# Matching a Mixed Surface: Variants of a Minibinder for an ASCH Domain-Containing Protein

## The chemical problem

The target is an ASCH domain-containing protein from Mycolicibacterium. The site considered here is chemically mixed. Methionine, leucine and proline side chains offer greasy surface, while lysines and acidic residues place charges of both signs close by. A strand adds backbone groups that can hydrogen-bond with a partner. A binder must therefore bury nonpolar surface, put charges beside their opposites and keep its backbone in register, all within a small footprint.

The structures and outcomes described here are plausible but untested predictions from a structural model, and whether any of these designs really binds is unknown.

Target sequence: MTNGCKQMKTTLYHEIEPQTLDDVRRNGLKRKGDGEKSDSDTKTADAYLDTHRPPETIRAQLCRDGVLYGFLPAGDRIVDIRNGAEVDIATFDGDRPQTLLRIAVDPTHCFVSDLDLYDRVKRALKTAESDDECHRLAQVYWQRVIPLLDYEPGSIRRPEVMVVADIEPADIEVVSPDG

Starting binder sequence: VTDADLMRMSVRQLVAELKRMGIQIRLIDLGRRRYMVYFHYKGLDFEFEAPEEDSKENLRDLIRDVQR

Predicted starting complex, target first:
Amino acid sequence: MTNGCKQMKTTLYHEIEPQTLDDVRRNGLKRKGDGEKSDSDTKTADAYLDTHRPPETIRAQLCRDGVLYGFLPAGDRIVDIRNGAEVDIATFDGDRPQTLLRIAVDPTHCFVSDLDLYDRVKRALKTAESDDECHRLAQVYWQRVIPLLDYEPGSIRRPEVMVVADIEPADIEVVSPDG
Amino acid sequence: VTDADLMRMSVRQLVAELKRMGIQIRLIDLGRRRYMVYFHYKGLDFEFEAPEEDSKENLRDLIRDVQR
């Protein structure tokens, strides 16, 4: 479908901190590398992966630290990135209070990554595995990234969508807990 | 359905073909040769609003993908 996706949008879901909602309603969602990463293992893994991008990944402007992240829908549910389970959109309440957004995105700017491979990279970096093994895992991670339009539902256990585009306010809707 | 067949089909005919293939799809004729299309495919909901020739190309590409 990549050749004929003119003016096409698809629906994904995105979490924000509740205190940013007014800014998001005014300005939309912007790709920026200043997202809060309080976890040092995450900062380390993202930096390592972004340093070891193959050429096609760089050309696609795909990186960990400079894209927006999205949840895949599954009917009236979403795929929870923590465990791969389908959870109700209407009652989704992660580990901490978050505001859930429904976003309309250009699917040609979206890619699905494998969070199980991401966690393997994190573990390899943390346990001081050889530089060769860390590099191999990083290459496998990027090699397994799939354009959203080529993604088959269920082919990745813990899928995470990377969105290489800003989202305009008009393409954002707040998901109400009561509908 | 051949590629030559697809190139001869109207927007309405392309939508009808997708329905025959089992795709959940809805067409709204906006007038002035513009269309709004909603469809469900591979677990995702899609929409576009486009002039006639872009609409045809989007629908042809979807048919080609479904046939694959």
């Amino acid at each position: 479908m990549t050749n004929g996706c003119k003016q096409m949008k698809t629906t994904l879901y995105h979490e924000i901190e509740p205190q940013t909602l007014d800014d998001v309603r005014r300005n939309g969602l912007k790709r920026k590398g200043d997202g809060e990463k309080s976890d040092s293992d995450t900062k380390t893994a993202d930096a390592y992966l972004d340093t070891h991008r193959p050429p096609e990944t760089i050309r696609a402007q795909l990186c960990r630290d400079g894209v927006l992240y999205g949840f895949l829908p599954a009917g009236d549910r979403i795929v929870d990135i923590r465990n791969g389970a389908e959870v109700d959109i209407a009652t989704f309440d992660g580990d901490r209070p978050q505001t859930l957004l429904r976003i309309a995105v250009d699917p040609t700017h979206c890619f699905v990554s494998d969070l199980d491979l991401y966690d393997r990279v994190k573990r390899a970096l943390k346990t001081a595995e050889s530089d060769d093994e860390c590099h191999r895992l990083a290459q496998v991670y990027w090699q397994r990234v799939i354009p959203l339009l080529d993604y088959e539902p269920g082919s990745i256990r813990r899928p995470e969508v990377m969105v290489v585009a800003d989202i305009e306010p008009a393409d954002i809707e707040v998901v109400s807990p009561d509908g | 359905v051949t590629d030559a067949d697809l190139m001869r089909m109207s927007v309405r005919q392309l939508v009808a073909e997708l329905k025959r293939m089992g795709i959940q799809i809805r067409l709204i004729d906006l007038g002035r040769r513009r269309y709004m299309v909603y469809f469900h495919y591979k677990g995702l909901d899609f929409e576009f609003e486009a002039p006639e020739e872009d609409s045809k190309e989007n629908l042809r590409d979807l048919i080609r993908d479904v046939q694959r």

The binder is a 68-residue minibinder. In its starting model, Phe39, Phe46 and Phe48, on neighboring strands, all met the target's Met8. Phe46 reached furthest, also touching the target's Met1, Thr10, Pro107 and Leu149. The backbones of Asp45 and Glu47 hydrogen-bonded with the target's Thr10 and Lys9. Lys42, in a loop, formed a salt bridge with the target's Glu152, and helix 3 added polar contacts around the target's Lys6. Each variant below is compared with the parent, meaning the best design up to that point.

## F46W

F46W was probably a much worse binder. Phe46, on strand 3, had packed against the target's Met1, Met8, Thr10, Pro107 and Leu149. With tryptophan there, the model no longer placed the binder reliably, so there were no new contacts to interpret. Tryptophan is aromatic too, but larger, and the pocket may lack room for it. The starting design remained the parent.

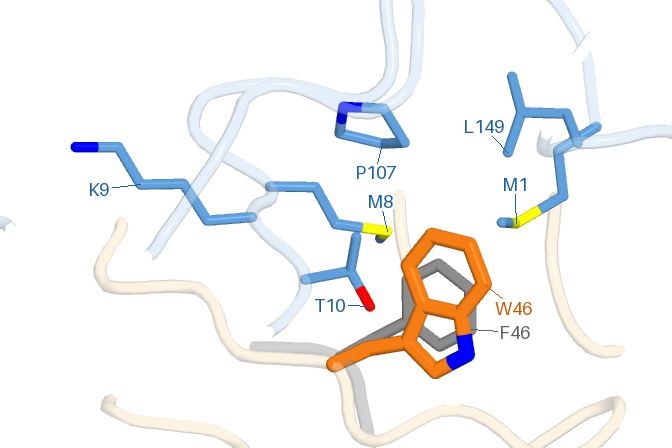
Close-up of F46W, with the old side chain in gray, the new one in orange and target residues including Met1, Met8, Pro107 and Leu149 in blue. Only one of the repeated predictions is pictured each time, with dashes for its possible hydrogen bonds; the text goes by what most predictions agree on, which may be fewer bonds.

## Q24E + R33G + E47H

The predicted verdict on this triple variant was an improved binder. Residues 24 and 33 lie in loops and had no steady target contact before or after. On strand 3, residue 47 kept its backbone-to-backbone hydrogen bond with the target's Lys9, and His47 also packed against that lysine. The added packing may have helped, but the three mutations were never separated, so none can take the credit. One contact, between Lys42 and the target's Glu152, loosened. The triple variant became the new parent.

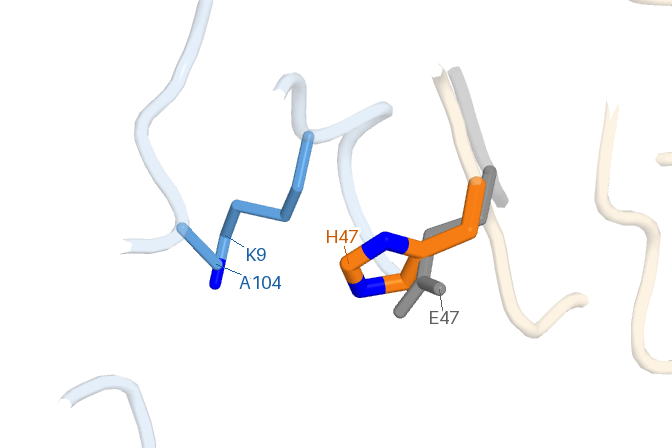
Close-up of E47H beside the target's Lys9 and Ala104.

## F46L + E49G + D54N

If the binder took on these three mutations, its engagement with the target would likely be badly impaired. Leu46 still met the target's Met8 and Thr10 but lost Pro107 and Leu149, as might be expected of a smaller, non-aromatic side chain. Residue 49, on strand 3, had no steady contact either way, and Asp54, on helix 3, had only grazed the target's Cys5. This variant alone could not show which mutation did the damage. The parent was unchanged.

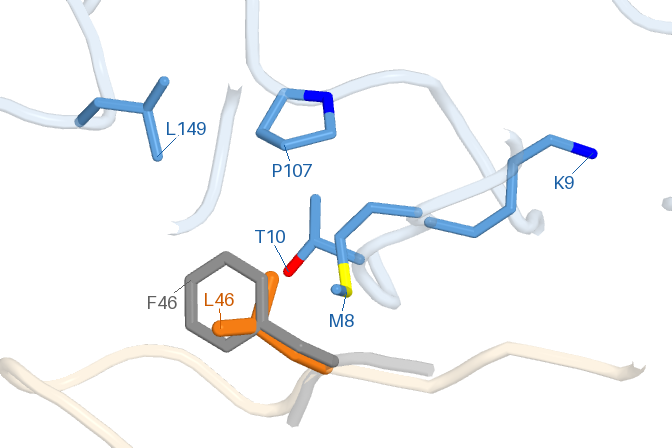
Close-up of F46L near the target's Met8, Thr10, Pro107 and Leu149.

## F39L + E49T + A50R

Following these mutations, the binder was predicted to bind the target much more weakly. Leu39, on strand 2, lost the packing that Phe39 had made on the target's Met8. Residue 49 stayed out of contact. On strand 3, Arg50 gained packing and a hydrogen bond with the target's Gln7, yet it also brought a positive charge to a place where Ala50 had lain close to the target's Lys6. That repulsion is one possible cause among several. New contacts are evidently no guarantee of a better prediction. The parent was kept.

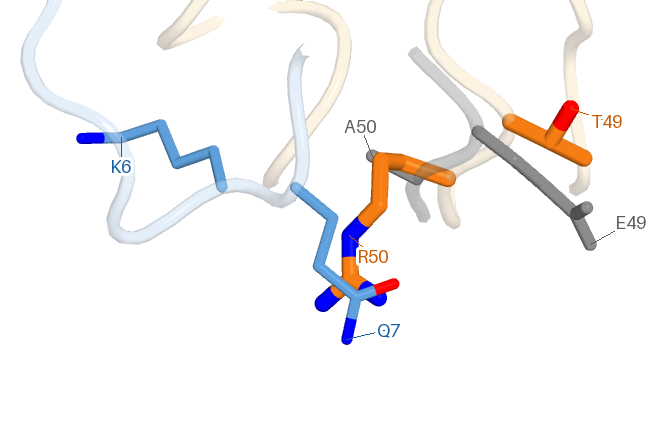
Close-up of A50R and E49T near the target's Lys6 and Gln7.

## R34E + D45N + D54P

This combination was probably a much worse binder. Residue 34, on strand 2, had no steady target contact, and Asn45, on strand 3, kept both backbone hydrogen bonds, to the target's Thr10 and Thr11. Pro54 lost only a slight touch on Cys5. The contacts therefore do not explain the size of the loss. Proline is often poorly tolerated in helices, which may have contributed. The parent stayed in place.

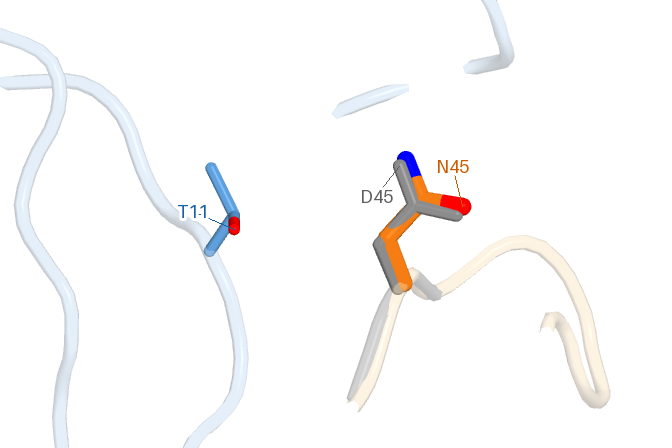
Close-up of D45N beside the target's Thr11.

## F46L

The predicted verdict on F46L alone was a severely impaired binder. As in the earlier combination, Leu46 kept the target's Met8 and Thr10 but lost Pro107 and Leu149, and nearby Leu44 let go of Pro73. A salt bridge between Asp54 and the target's Lys6 appeared, without making up the difference. This single mutation was enough for a large predicted loss, probably because leucine fills less of the pocket than phenylalanine. The parent did not change.

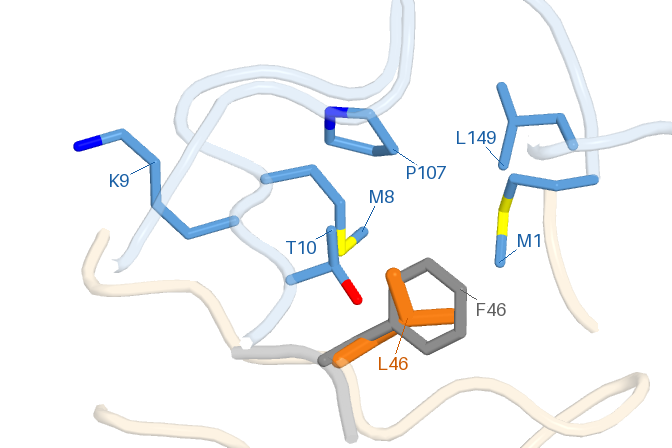
Close-up of F46L among the target's Met1, Met8, Thr10, Pro107 and Leu149.

## R68Q

If the binder took on R68Q, its engagement with the target would likely be preserved. Residue 68 is the last in the chain and touched nothing on the target as either arginine or glutamine. Removing a charge this far from the interface appears to matter little. With no gain to carry forward, the parent remained.

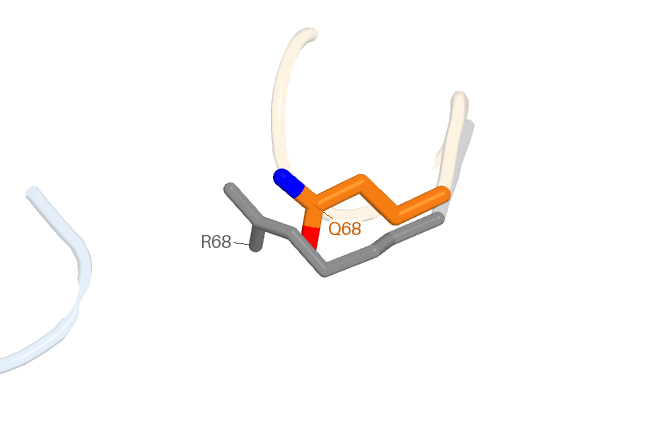
Close-up of R68Q, with no target residue near enough to be drawn.

## D45I

Following D45I, the binder was predicted to bind the target much more weakly. Ile45 kept the hydrogen bonds to the target's Thr10 and Thr11, because the binder's backbone makes them, not its side chain. The listed contacts therefore do not account for the loss. What did change was the side chain's character, from negatively charged to greasy, and that may be the cause. The parent was retained.

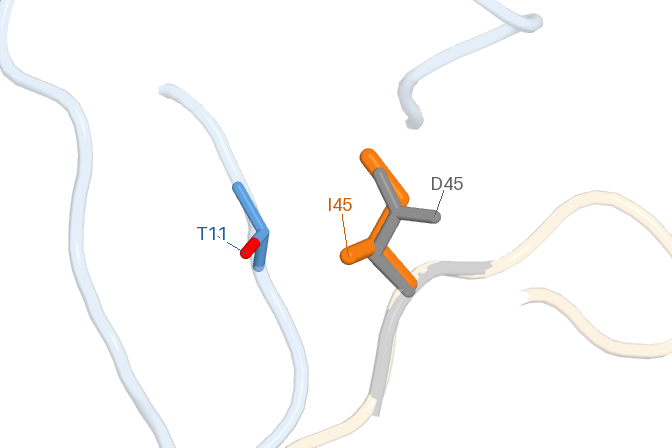
Close-up of D45I beside the target's Thr11.

## D45N

D45N was probably a worse binder, though the predicted loss was smaller than with isoleucine. Again both backbone hydrogen bonds survived. Asparagine is nearly the same size as aspartate and still polar, but it carries no charge, so the negative charge itself may be useful here. The parent stayed as it was.

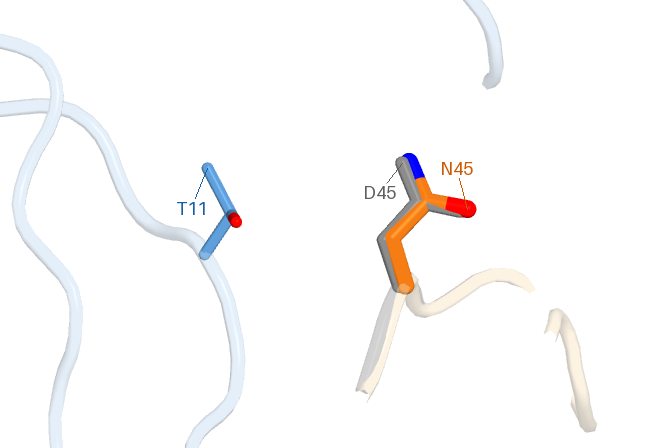
Close-up of D45N, on its own, beside the target's Thr11.

## K42R

The predicted verdict on K42R was an equivalent binder. Lys42 had formed a salt bridge with the target's Glu152. Arg42 kept it and added a hydrogen bond to the backbone of Tyr151. Both side chains are positively charged, which probably explains why the exchange was tolerated. The extra hydrogen bond brought no predicted gain, and the parent was kept.

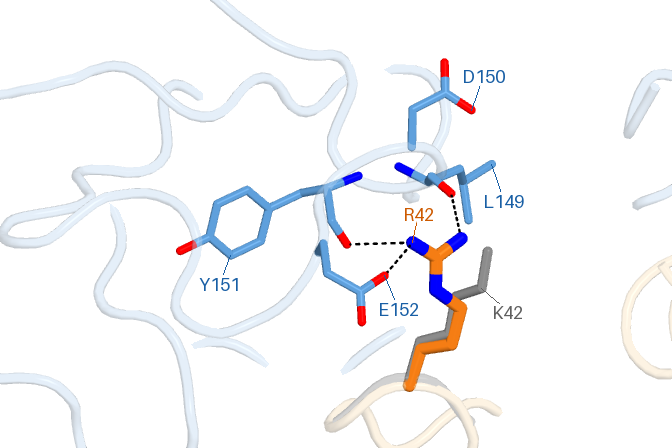
Close-up of K42R near the target's Tyr151 and Glu152.

## F39V

If the binder took on F39V, its engagement with the target would likely be impaired. Phe39, on strand 2, had packed on the target's Met8, and Val39 made no steady contact. Valine is smaller and probably too short to cover the methionine. The parent was unchanged.

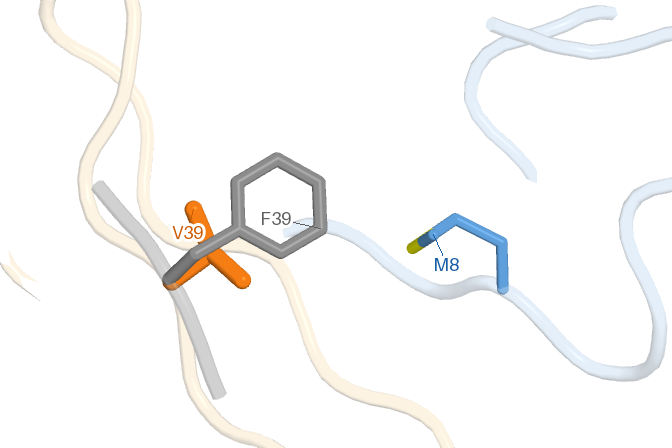
Close-up of F39V beside the target's Met8.

## G43A + F46L + E49D

Following these mutations, the binder was predicted to bind the target much more weakly. Ala43, in a loop, packed on the target's Pro153, and Asp49 only grazed Gln7. Leu46 again lost Pro107 and Leu149. Because F46L alone had already brought a large predicted loss, it probably weighed heavily here, while the effects of the other two remain unknown. The parent stood.

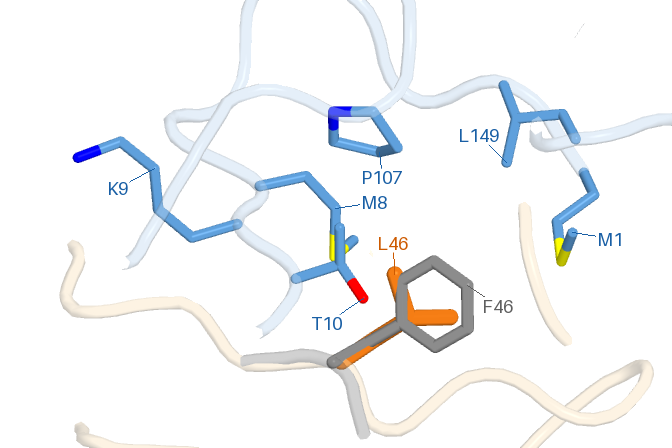
Close-up of F46L, from the combination with G43A and E49D, near the target's Met8, Pro107 and Leu149.

## H40R

H40R was probably a better binder. His40, on strand 2, had no steady target contact. Arg40 packed on the target's Gly75 and formed a salt bridge with Asp76, a natural pairing of opposite charges. Nearby, Lys42 gained packing on Pro153, and Gly43 gained a backbone-to-backbone hydrogen bond with Gly75. H40R was carried forward into the new parent.

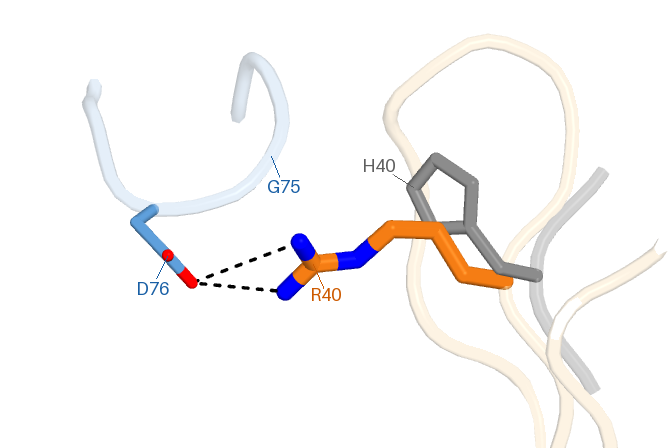
Close-up of H40R beside the target's Gly75 and Asp76.

## R40S + K42R + L62W

The predicted verdict on this variant was a severely impaired binder. Ser40 lost both the packing on Gly75 and the salt bridge with Asp76, being too short and uncharged. Arg42 kept its salt bridge with Glu152. On helix 3, Trp62 packed on the target's Met8, while neighboring Asn58 lost its own contact there. The lost charge pair and the bulky tryptophan are both plausible causes, and this variant cannot separate them. The parent remained.

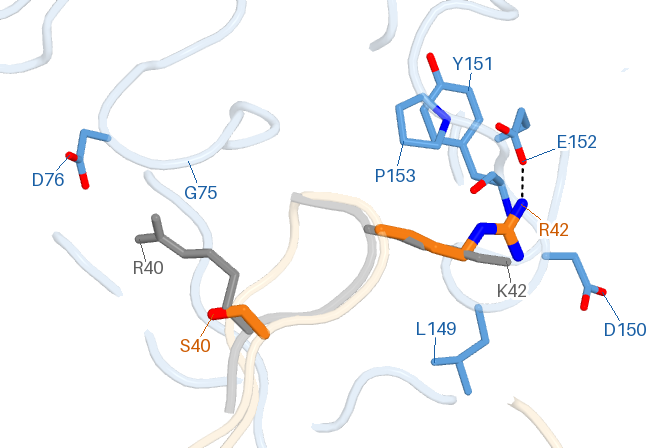
Close-up of R40S and K42R near the target's Gly75, Asp76, Glu152 and Pro153.

## D61S

If the binder took on D61S, its engagement with the target would likely be preserved. In the parent, Asp61, on helix 3, only brushed the target's Gly4 and Cys5, and Ser61 only brushed Thr2. With so little contact at stake, a neutral result is unsurprising. The parent was kept.

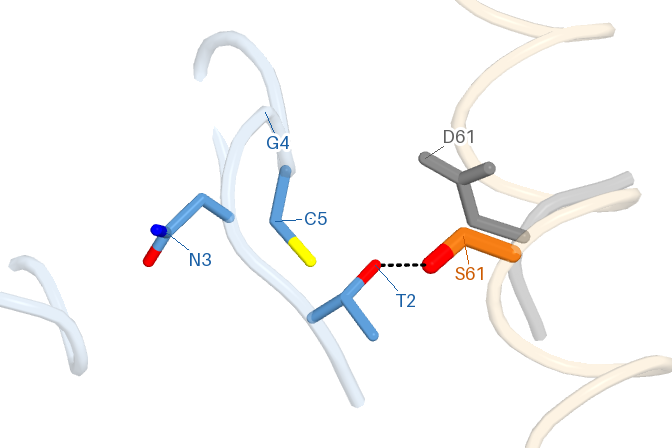
Close-up of D61S near the target's Thr2, Gly4 and Cys5.

## F39L + D45E + F48K

Following these mutations, the binder was predicted to bind the target about as strongly as before. Leu39 kept the parent's packing on the target's Met1 and Met8. Glu45 kept the backbone hydrogen bonds and the negative charge. Lys48, on strand 3, still packed on Met8 and gained a hydrogen bond to the backbone of Gln7. Elsewhere, some contacts were gained and others lost, so individual effects may have cancelled. The parent did not change.

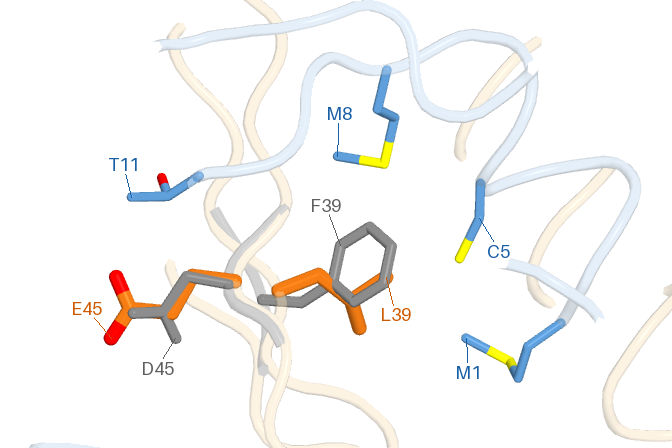
Close-up of F39L and D45E near the target's Met1, Met8 and Thr11.

## F39M + F46M + L62V

This variant was probably a much worse binder. Met46 lost the target's Met1, Pro107 and Leu149, and Met39 only grazed Met8. Val62, on helix 3, gave up a slight touch on Met1. The Lys42 salt bridge with Glu152 also disappeared. Methionine is greasy but not aromatic, and may fill the space less well than phenylalanine, although the three effects were not separated. The parent therefore stood as the overall best, predicted to be far better than the starting design. It carries Q24E, R33G, H40R and E47H.

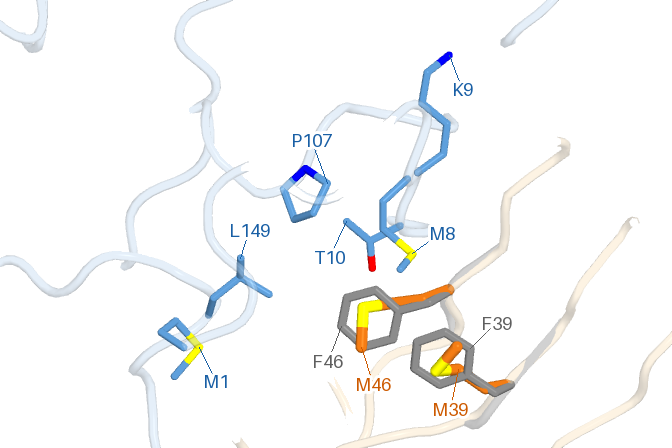
Close-up of F39M and F46M near the target's Met1, Met8, Pro107 and Leu149.

Final binder sequence: VTDADLMRMSVRQLVAELKRMGIEIRLIDLGRGRYMVYFRYKGLDFHFEAPEEDSKENLRDLIRDVQR

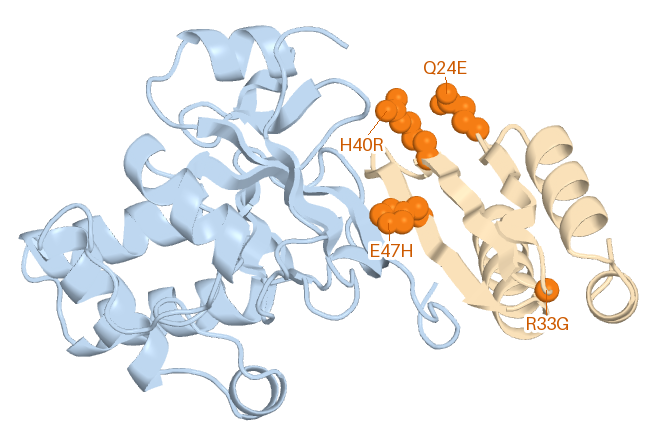
The whole final complex, with the target in pale blue, the binder in pale orange and the side chains that differ from the start as orange spheres.

## What this target wants from a binder

The predictions favor phenylalanine at position 46, set among the target's Met1, Met8, Thr10, Pro107 and Leu149. Leucine alone was predicted to be far worse, as was the larger tryptophan, and methionine appeared only in a losing combination. Position 39 also favors a greasy side chain that covers Met8. Valine looked too small, while leucine gave mixed results in combinations.

Charge should match the neighborhood. Arginine at 40 suits Asp76, and a positive side chain at 42, lysine or arginine, suits Glu152. At 45 an acid is favored: both uncharged replacements were predicted to be worse, while glutamate was tolerated within a combination. Histidine at 47 came with an improvement but was not tested alone.

The backbone hydrogen bonds from residues 43, 45 and 47 to the target's Gly75, Thr10, Thr11 and Lys9 are worth preserving, though keeping them did not rescue a poor side chain at 45. Positions 61 and 68 seem free to vary, at least to the residues tried. The changes to avoid first are resizing Phe46 and removing the charge at 45. Proline at 54, arginine at 50 and tryptophan at 62 call for caution, since each appeared only in a losing combination.